# Reading a minibinder interface on bacterial archease

A tyrosine on one helix of bacterial archease sits in the middle of the site discussed here, offering both an aromatic ring to pack against and a hydroxyl to hydrogen bond with. A 78-residue minibinder approaches this target with its first and third helices. All structures and binding outcomes here come from evaluating computer models, and none is measured.

Target sequence: MKKFEVIEHTADIGIKAYGKDLAELFINAAYGMASLITDLEKVNPKDSEDISLEAENKEELLVSWLNEIIYLSASQRMLFSKFEVSEIDEKHLKAKIFGEELDITRHKIETEFKAATYHRLKISNSTLPEGVLQAEIIFDI

Starting binder: SSKRAIVKRLERQAPKHLFRLARKHGVPEALAERAVAEFRAELKRLAAEIPDEKELSSQANALLVDILLDFRDRYIDQ

Structure prediction before any mutation:
């Protein structure tokens, strides 16, 4: 199953993420966002951060999830390459993300995101393949 | 549910990140309190000025990132 694909339709940059369930969708969305920021093969998942979030619905939870990663990256000066979800429903998330402190001699930043946005955001079922969840996420640069 | 929910969520996120950052680097928590107050004041202003909830969300999230980076620049990465 394809984890994500890049949206190149307009001046906006984004991803379309896929998952067999809500946990996999969130993991693949985070992985897709991180892949646009830097080469993840160069990011050692040796350090971790815990994430615990709640929101009013699954779309708000997804945006909050991606923005939390952006906040942690900015505040801790870290890049993340591995994402684990331990608990999720439509309003609650517990996760652990893995990466390392930014090292300008090893890491090349391709894109810096200021926010994941609600623009056109909807978690829906894919028709191909059937039964797979999908979401489009547009980023503010 | 929309604009008010966005504001409420971000008012919770800002102290979480700023106090953690201050504690990790030995910065006085009073400076984190000041940064949180600045964020909340600016967030209130943005919510009053921006009618569209999606635009508010984008600008408010970007504001938090900017405040976190500025906090590091002032008190940590000197």
């Amino acid at each position: 199953m394809k984890k994500f694909e890049v949206i190149e339709h307009t001046a906006d940059i984004g991803i379309k993420a896929y998952g067999k369930d809500l946990a996999e969708l969130f993991i693949n969305a985070a992985y897709g966002m991180a892949s646009l920021i830097t080469d993840l093969e160069k990011v050692n998942p040796k350090d971790s951060e815990d994430i615990s979030l709640e929101a009013e619905n699954k779309e708000e939870l997804l945006v909050s999830w991606l923005n939390e990663i952006i906040y942690l990256s900015a505040s801790q000066r870290m890049l993340f390459s591995k994402f684990e979800v331990s608990e999720i429903d439509e309003k609650h998330l517990k996760a652990k993300i893995f990466g390392e402190e930014l090292d300008i001699t090893r890491h090349k930043i391709e894109t810096e995101f200021k926010a994941a946005t609600y623009h056109r955001l909807k978690i829906s079922n894919s028709t191909l393949p059937e039964g797979v969840l999908q979401a489009e996420i547009i980023f503010d640069i | 549910s929309s604009k008010r929910a966005i504001v409420k969520r971000l008012e919770r996120q800002a102290p979480k990140h700023l106090f953690r950052l201050a504690r990790k680097h030995g910065v006085p928590e009073a400076l984190a309190e000041r940064a949180v107050a600045e964020f909340r004041a600016e967030l209130k202003r943005l919510a009053a000025e921006i009618p569209d909830e999606k635009e508010l969300s984008s600008q408010a999230n970007a504001l938090l990132v900017d405040i976190l980076l500025d906090f590091r620049d002032r008190y940590i990465d000197q």

That tyrosine is the target's Tyr71, and the binder initially surrounds it with His17, Asn61, Leu64, Val65 and Leu68. Every replacement below is in the binder. Each mutant is made from and compared with the reference, meaning the best design so far.

## 1. Positions 10, 57 and 77

Changing leucine 10 to glutamate, serine 57 to glutamate and aspartate 77 to leucine gives a far poorer predicted binder. In the reference, Ser57 rests against target Tyr118, while Leu10 and Asp77 only graze target Tyr71 and Arg77, respectively. The mutant cannot be placed reliably on archease, so its contacts are unknown. New charges near aromatic rings may be costly, but no single replacement can be blamed.

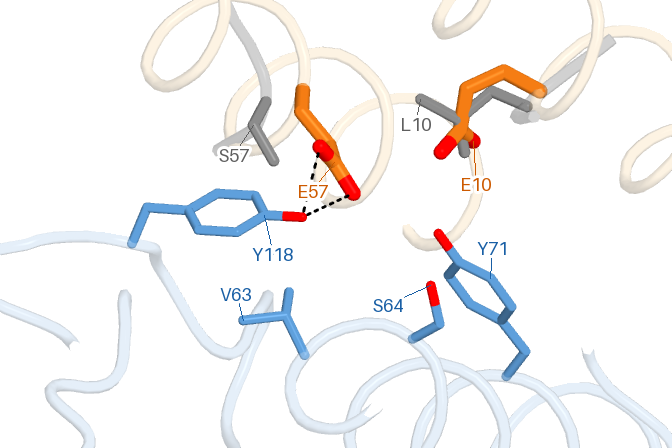
Serine 57 to glutamate and leucine 10 to glutamate, with old side chains gray, new ones orange and target residues, including Tyr71 and Tyr118, blue. Each close-up shows one of several predicted models, with close polar atoms joined by dashes; the description keeps to bonds found in a majority of the models.

## 2. Position 61

With asparagine 61 to tryptophan, computed binding goes down sharply. Asn61, on helix 3, lies against target Asn67 and hydrogen bonds to target Tyr71. The tryptophan touches both, reaches target Ser64 and makes a backbone hydrogen bond with Tyr71. Despite the wider contact, the indole is probably too bulky for such a central spot.

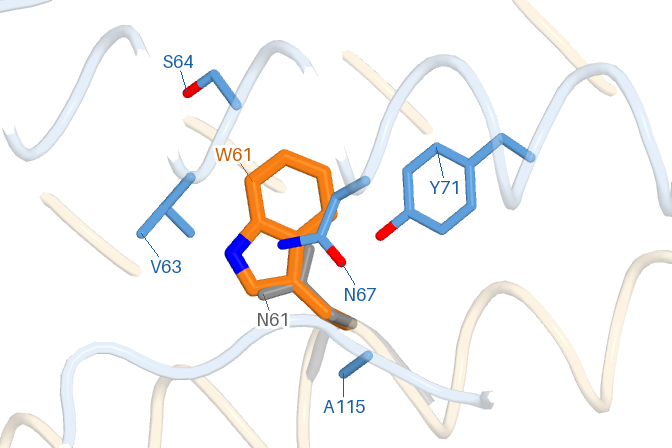
Asparagine 61 to tryptophan beside target Ser64, Asn67 and Tyr71.

## 3. Position 9

Replacing arginine 9 with lysine raises predicted affinity, and this mutant becomes the reference. From helix 1, Arg9 forms a salt bridge with target Glu60 and hydrogen bonds to target Ser64 and Tyr118. Lys9 keeps the positive charge but only the bond to Ser64. Losing interactions would normally hurt, so the contacts do not explain the gain.

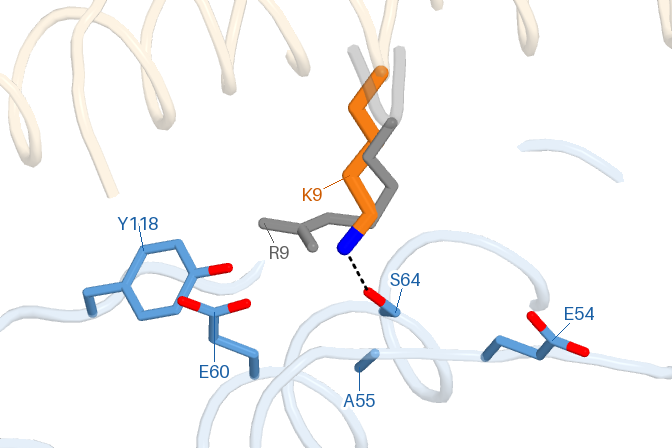
Arginine 9 to lysine near target Glu60, Ser64 and Tyr118.

## 4. Positions 20, 54 and 65

The combination of arginine 20 to glutamine, lysine 54 to tyrosine and valine 65 to tryptophan is strongly disfavored by the calculation. Neutral Gln20 gives up the salt bridge to target Glu49, while Tyr54 leans on target Tyr118 as the lysine does. Val65 touches target Tyr71 and Lys114, whereas Trp65 trades Tyr71 for target Glu112. The lost ion pair and the disturbed central packing are both plausible causes.

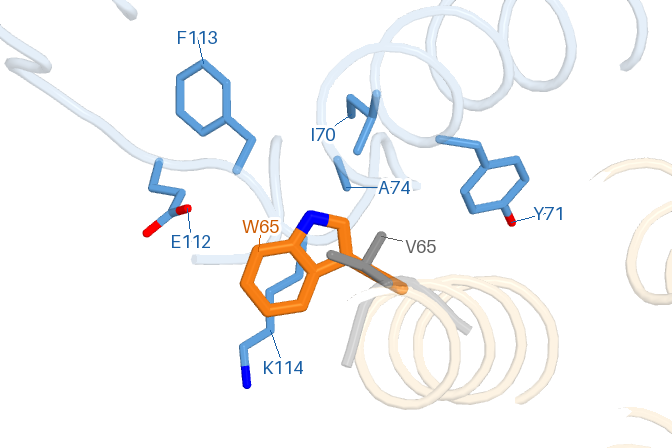
Valine 65 to tryptophan with target Tyr71, Glu112 and Lys114.

## 5. Position 8

Lysine 8 to alanine makes a poorer predicted binder. Neither side chain keeps up a contact with archease from this helix 1 position, so the interface offers no direct explanation. An effect through the binder's overall charge is possible but speculative.

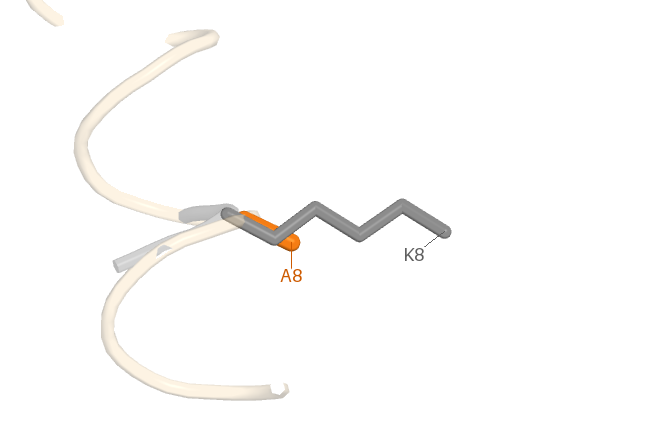
Lysine 8 to alanine, with no target residue near enough to show.

## 6. Positions 9, 17, 20 and 68

Together, lysine 9 to leucine, histidine 17 to phenylalanine, arginine 20 to glycine and leucine 68 to asparagine are predicted to be very damaging. No trustworthy bound arrangement emerges. The new helix 1 side chains cannot reproduce the hydrogen bonds to target Ser64 and Glu68 or the salt bridge to target Glu49. Asn68 also puts a polar amide where leucine covers target Tyr71 and Ser75. Any of these changes could contribute.

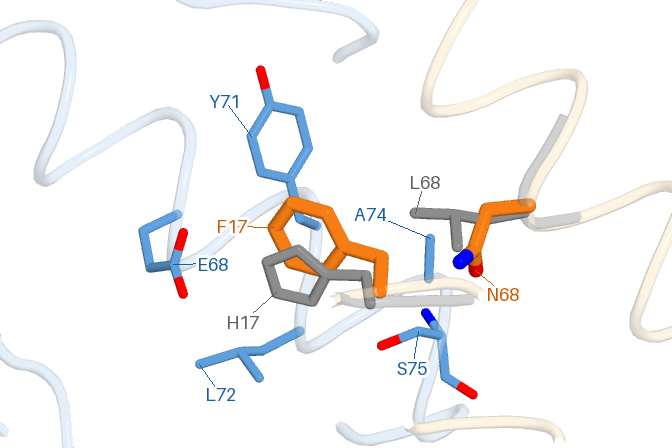
Histidine 17 to phenylalanine and leucine 68 to asparagine, overlaid on the reference pose beside target Glu68, Tyr71, Leu72 and Ser75.

## 7. Positions 20, 66 and 68

After arginine 20 to glutamate, aspartate 66 to phenylalanine and leucine 68 to methionine, predicted affinity is much lower. The reference pairs Arg20 with target Glu49 and Asp66 with target Lys114, and sets Leu68 against target Tyr71 and Ser75. The mutant's placement is uncertain, but its new side chains cannot form either salt bridge, and Glu20 may repel the target's Glu49. The methionine's own effect cannot be separated out.

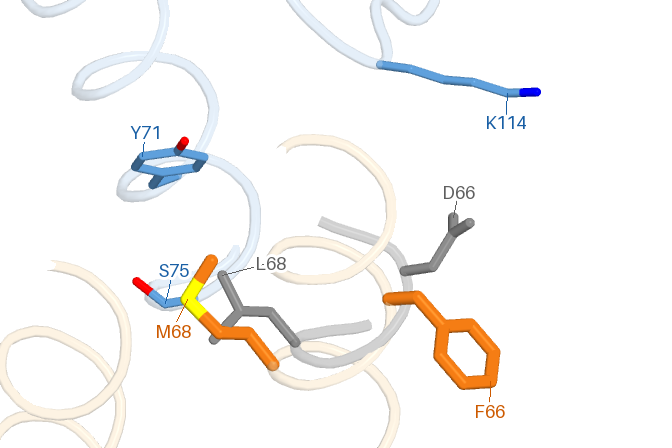
Leucine 68 to methionine and aspartate 66 to phenylalanine with target Tyr71, Ser75 and Lys114.

## 8. Position 58

Serine 58 to threonine leaves computed binding about level, and the reference stays. Ser58, on helix 3, touches target Thr117 and hydrogen bonds to target Asp140. Threonine sits against both without that bond, which suggests that close packing by a small side chain can serve about as well.

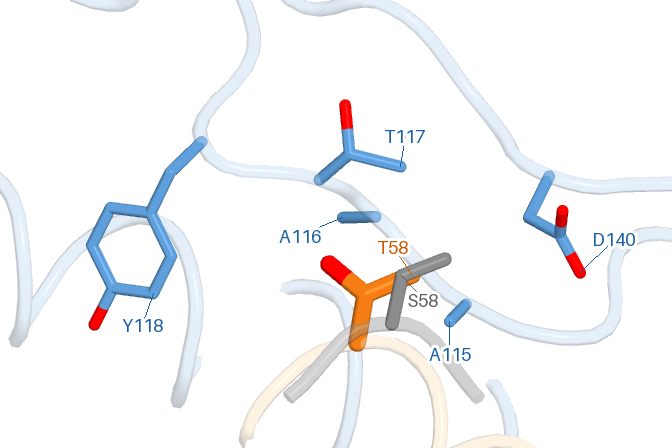
Serine 58 to threonine next to target Thr117 and Asp140.

## 9. Position 58 again

Taking serine 58 to tryptophan produces a much poorer predicted binder. Trp58 still touches target Thr117 and hydrogen bonds to target Asp140, now packing against it too, and the binder's Ser1 gains a hydrogen bond to target Glu60. These contacts do not account for the drop. Since threonine is tolerated, the likeliest inference is that a large ring fits awkwardly here.

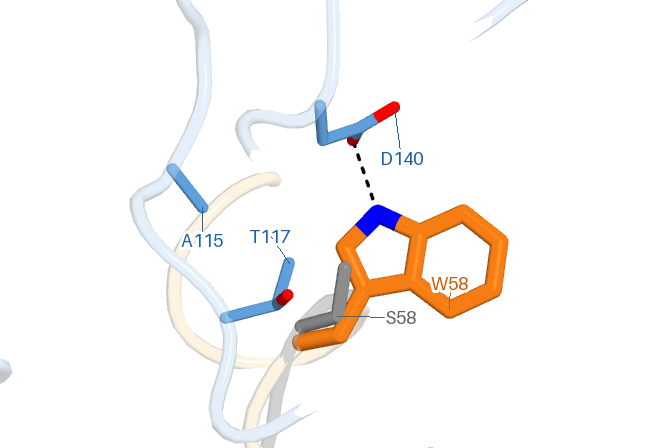
Serine 58 to tryptophan next to target Ala115, Thr117 and Asp140.

## 10. Position 51

Proline 51 to glycine is predicted to be tolerated, with no clear gain, and is not kept. Neither residue has a lasting contact with the target. Glycine allows much more backbone freedom than proline, so rigidity at this loop position appears to matter little.

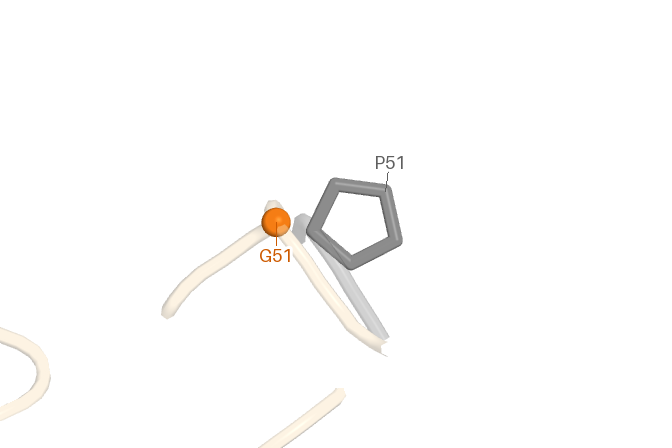
Proline 51 to glycine, with no target residue within drawing range.

## 11. Position 72

When the replacement is arginine 72 to lysine, computed binding falls steeply. Arg72, late in helix 3, hydrogen bonds to the backbone of target Ser75 and lies against target Ser75 and Arg77. With lysine, the binder has no dependable position on archease. Charge is conserved, so the important feature is probably arginine's reach and its flat guanidinium group, which can donate hydrogen bonds while packing.

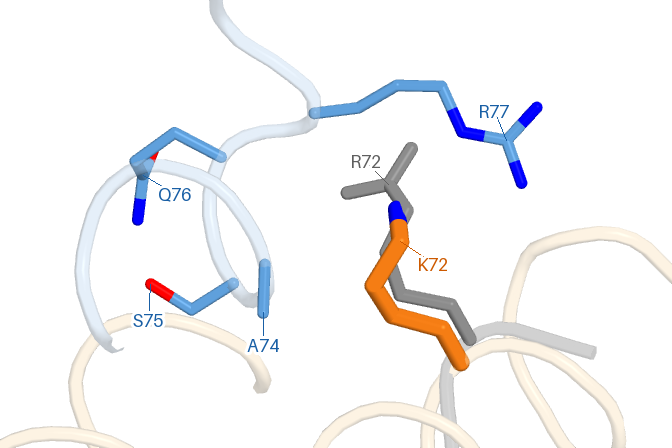
Arginine 72 to lysine near target Ser75, Gln76 and Arg77.

## 12. Position 17

Predicted affinity is essentially unchanged by histidine 17 to tyrosine, so the reference keeps histidine. Both residues hydrogen bond to target Glu68 and press against target Tyr71 and Leu72. The tyrosine adds packing on Glu68, and the binder's Arg20 now meets target Gln76, without evident benefit. Either ring seems able to do the job, perhaps because each carries a polar group.

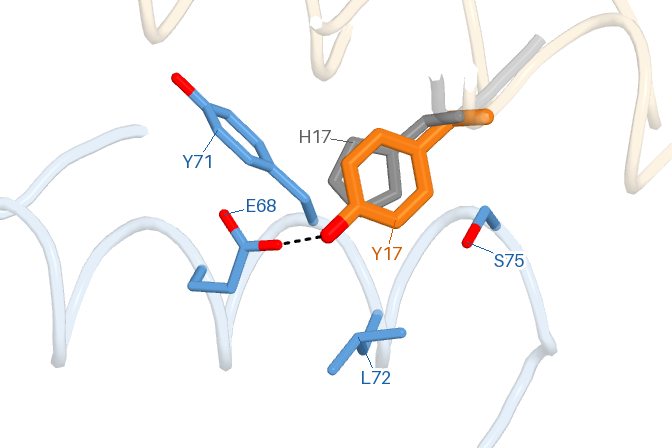
Histidine 17 to tyrosine among target Glu68, Tyr71 and Leu72.

## 13. Positions 13, 54 and 73

Glutamine 13 to leucine, lysine 54 to glutamate and aspartate 73 to glutamate are jointly neither favored nor disfavored by the calculation, and are not carried forward. Leu13 exchanges a hydrogen bond to target Glu68 for packing against target Tyr71. Position 54 stays on target Tyr118 despite the charge reversal, hinting that its aliphatic stem makes the contact. Position 73 remains unengaged, and the binder's Ser58 loses touch with target Thr117. Gains and losses may be cancelling.

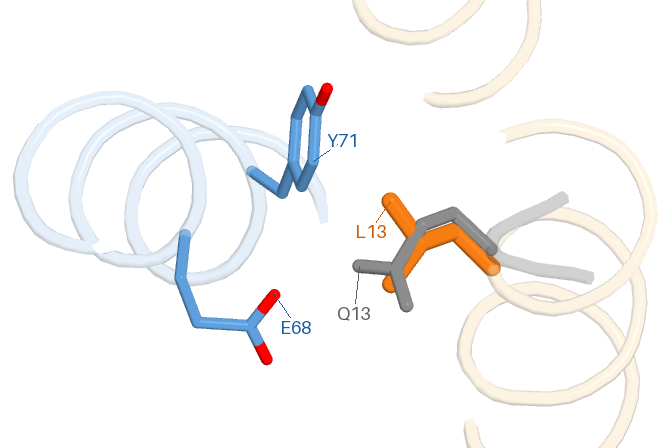
Glutamine 13 to leucine beside target Glu68 and Tyr71.

## 14. Positions 12, 57 and 58

Changing arginine 12 to alanine, serine 57 to aspartate and serine 58 to threonine gives a better predicted binder, and all three join Lys9 in the new reference. Position 12 has no stable target partner either way, Asp57 keeps the packing on target Tyr118, and Thr58 again swaps a hydrogen bond to target Asp140 for packing.

Elsewhere in the binder, Ser1 gains a hydrogen bond to target Glu60, Gln13 settles against target Tyr71, and Lys9 releases target Ser64. Thr58 alone is neutral in mutant 8, so the gain presumably involves the other replacements or the combination.

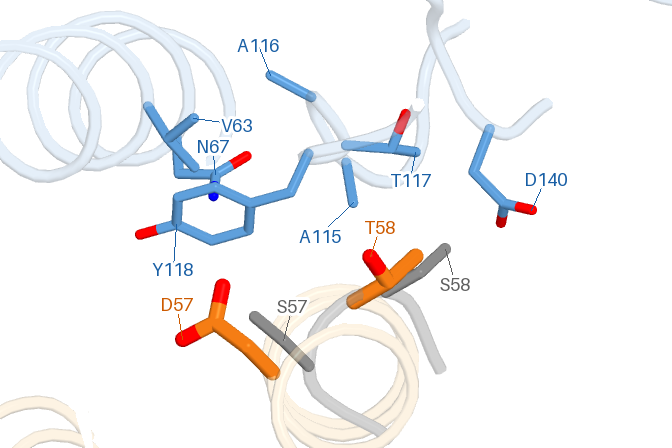
Serine 58 to threonine and serine 57 to aspartate with target Thr117, Tyr118 and Asp140.

## 15. Positions 1, 61 and 62

With serine 1 to asparagine, asparagine 61 to aspartate and alanine 62 to aspartate, predicted affinity is far lower. Asn1 loses the hydrogen bonding to target Glu60. Asp61 still hydrogen bonds to target Asn67 and Tyr71, and Asp62 still touches target Lys114. The target's Arg77 gains a salt bridge with binder Asp77 but also comes close to the like charge of binder Arg72. Partly burying adjacent carboxylates may be expensive, though the loss at the N-terminus could matter too.

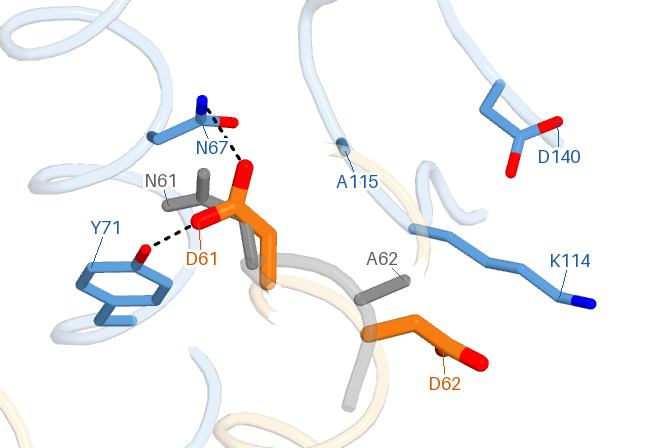
Asparagine 61 to aspartate and alanine 62 to aspartate near target Asn67, Tyr71 and Lys114.

## 16. Position 69

Leucine 69 to valine is disfavored by the calculation. Leu69 reaches from helix 3 to target Ala74, which the shorter valine hardly meets, and the binder's Val65 also loses its contact with target Lys114. Hydrophobic character alone seems insufficient without the length to close the gap.

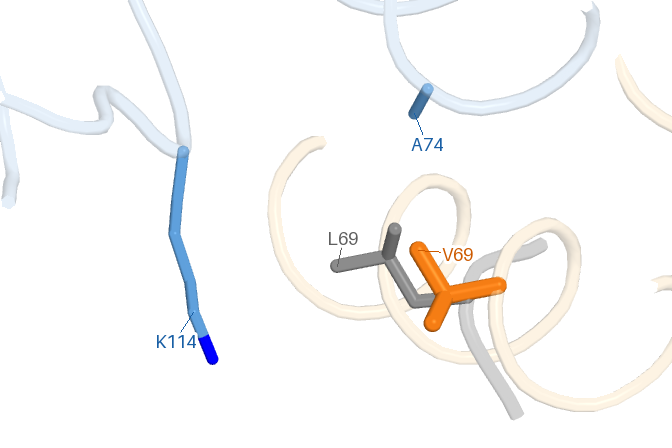
Leucine 69 to valine with target Ala74 and Lys114.

## 17. Position 21

Computed binding goes down with leucine 21 to glutamine. Both side chains lie against target Ser75, and the glutamine adds a hydrogen bond to its backbone. That bond may not repay the cost of pulling an amide out of water, a cost that a nonpolar residue avoids.

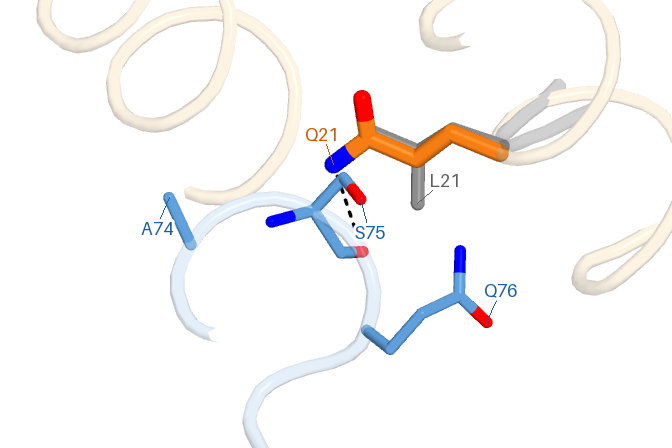
Leucine 21 to glutamine near target Ala74, Ser75 and Gln76.

## 18. Position 20

Arginine 20 to leucine is predicted to be damaging. The salt bridge to target Glu49 disappears, and leucine finds no steady partner in its place. This isolates a position that changes only alongside others in mutants 4, 6 and 7, and it supports the inference that the ion pair is useful.

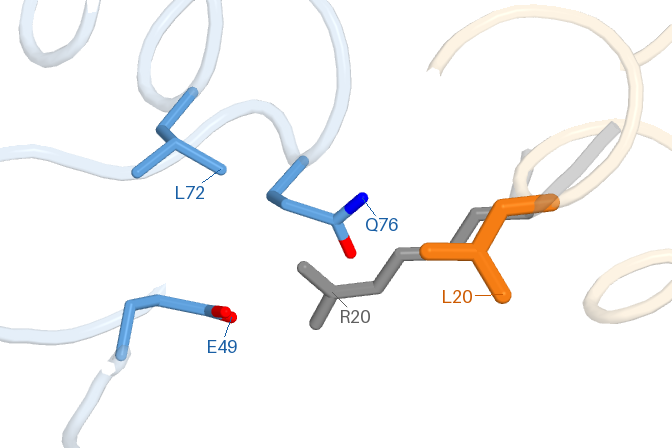
Arginine 20 to leucine with target Glu49, Leu72 and Gln76.

## 19. Positions 16, 21, 47 and 61

The set of lysine 16 to asparagine, leucine 21 to valine, alanine 47 to tyrosine and asparagine 61 to serine is predicted to be advantageous and becomes the reference. Asn16 drops the salt bridge to target Glu68, Val21 only brushes target Ser75 and Gln76, and position 47, on helix 2, stays out of contact. Ser61 leaves target Asn67 but keeps the hydrogen bond to target Tyr71 and now packs against it.

Around these changes, binder Ser1 meets target Glu56, Asp57 hydrogen bonds to target Tyr118, and Val65 reaches target Ile70. Binder Gln13 and Thr58 lose their packing on target Tyr71 and Asp140, respectively. A smaller residue at 61 may let helix 3 sit better, but no mutant tests that alone.

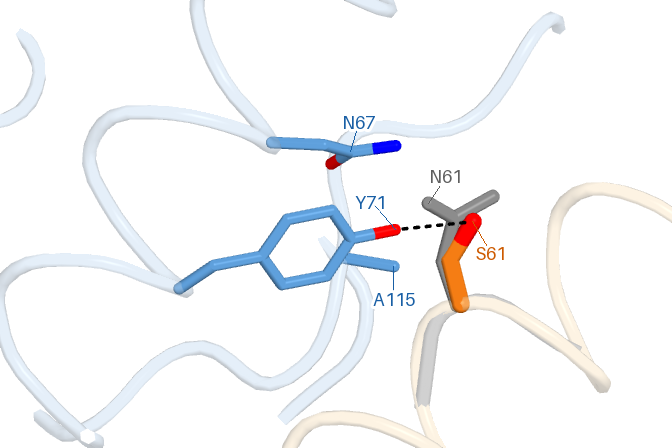
Asparagine 61 to serine beside target Asn67, Tyr71 and Ala115.

## The resulting design

Mutant 19 is the best design overall and a far better predicted binder than the start. It carries Lys9 from mutant 3, then Ala12, Asp57 and Thr58 from mutant 14, and its own Asn16, Val21, Tyr47 and Ser61. Its interface is modelled with confidence.

Final binder: SSKRAIVKKLEAQAPNHLFRVARKHGVPEALAERAVAEFRAELKRLYAEIPDEKELDTQASALLVDILLDFRDRYIDQ

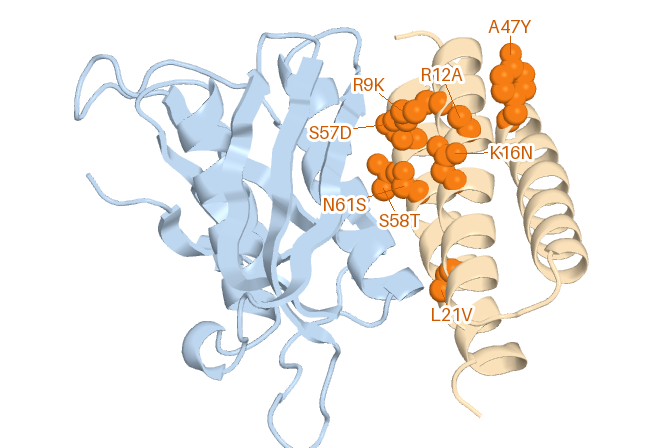
The whole final complex, with archease pale blue, the binder pale orange and side chains that differ from the start as orange spheres.

## What archease wants from a binder

The predictions favor a snug enclosure of target Tyr71. In the best design, the binder supplies a hydrogen-bonding ring at 17, a small neutral polar residue at 61 and aliphatic side chains at 64, 65 and 68. Nearby, single replacements favor leucine over valine at 69, leucine over glutamine at 21 and, most strongly, arginine over lysine at 72, facing the backbone of target Ser75.

At the rim, the calculation favors Arg20 opposite target Glu49. The best design also pairs Asp66 with target Lys114, Asp57 with target Tyr118 and Ser1 with target Glu60, although none of these is tested alone. Position 58 accepts serine or threonine.

The predictions argue against tryptophan at 58 or 61, against removing Arg20 or Arg72 and, for no visible reason, against alanine at 8. With less certainty, because the evidence comes from combined replacements, they also disfavor bulk at 65 and acidic side chains at 61 and 62.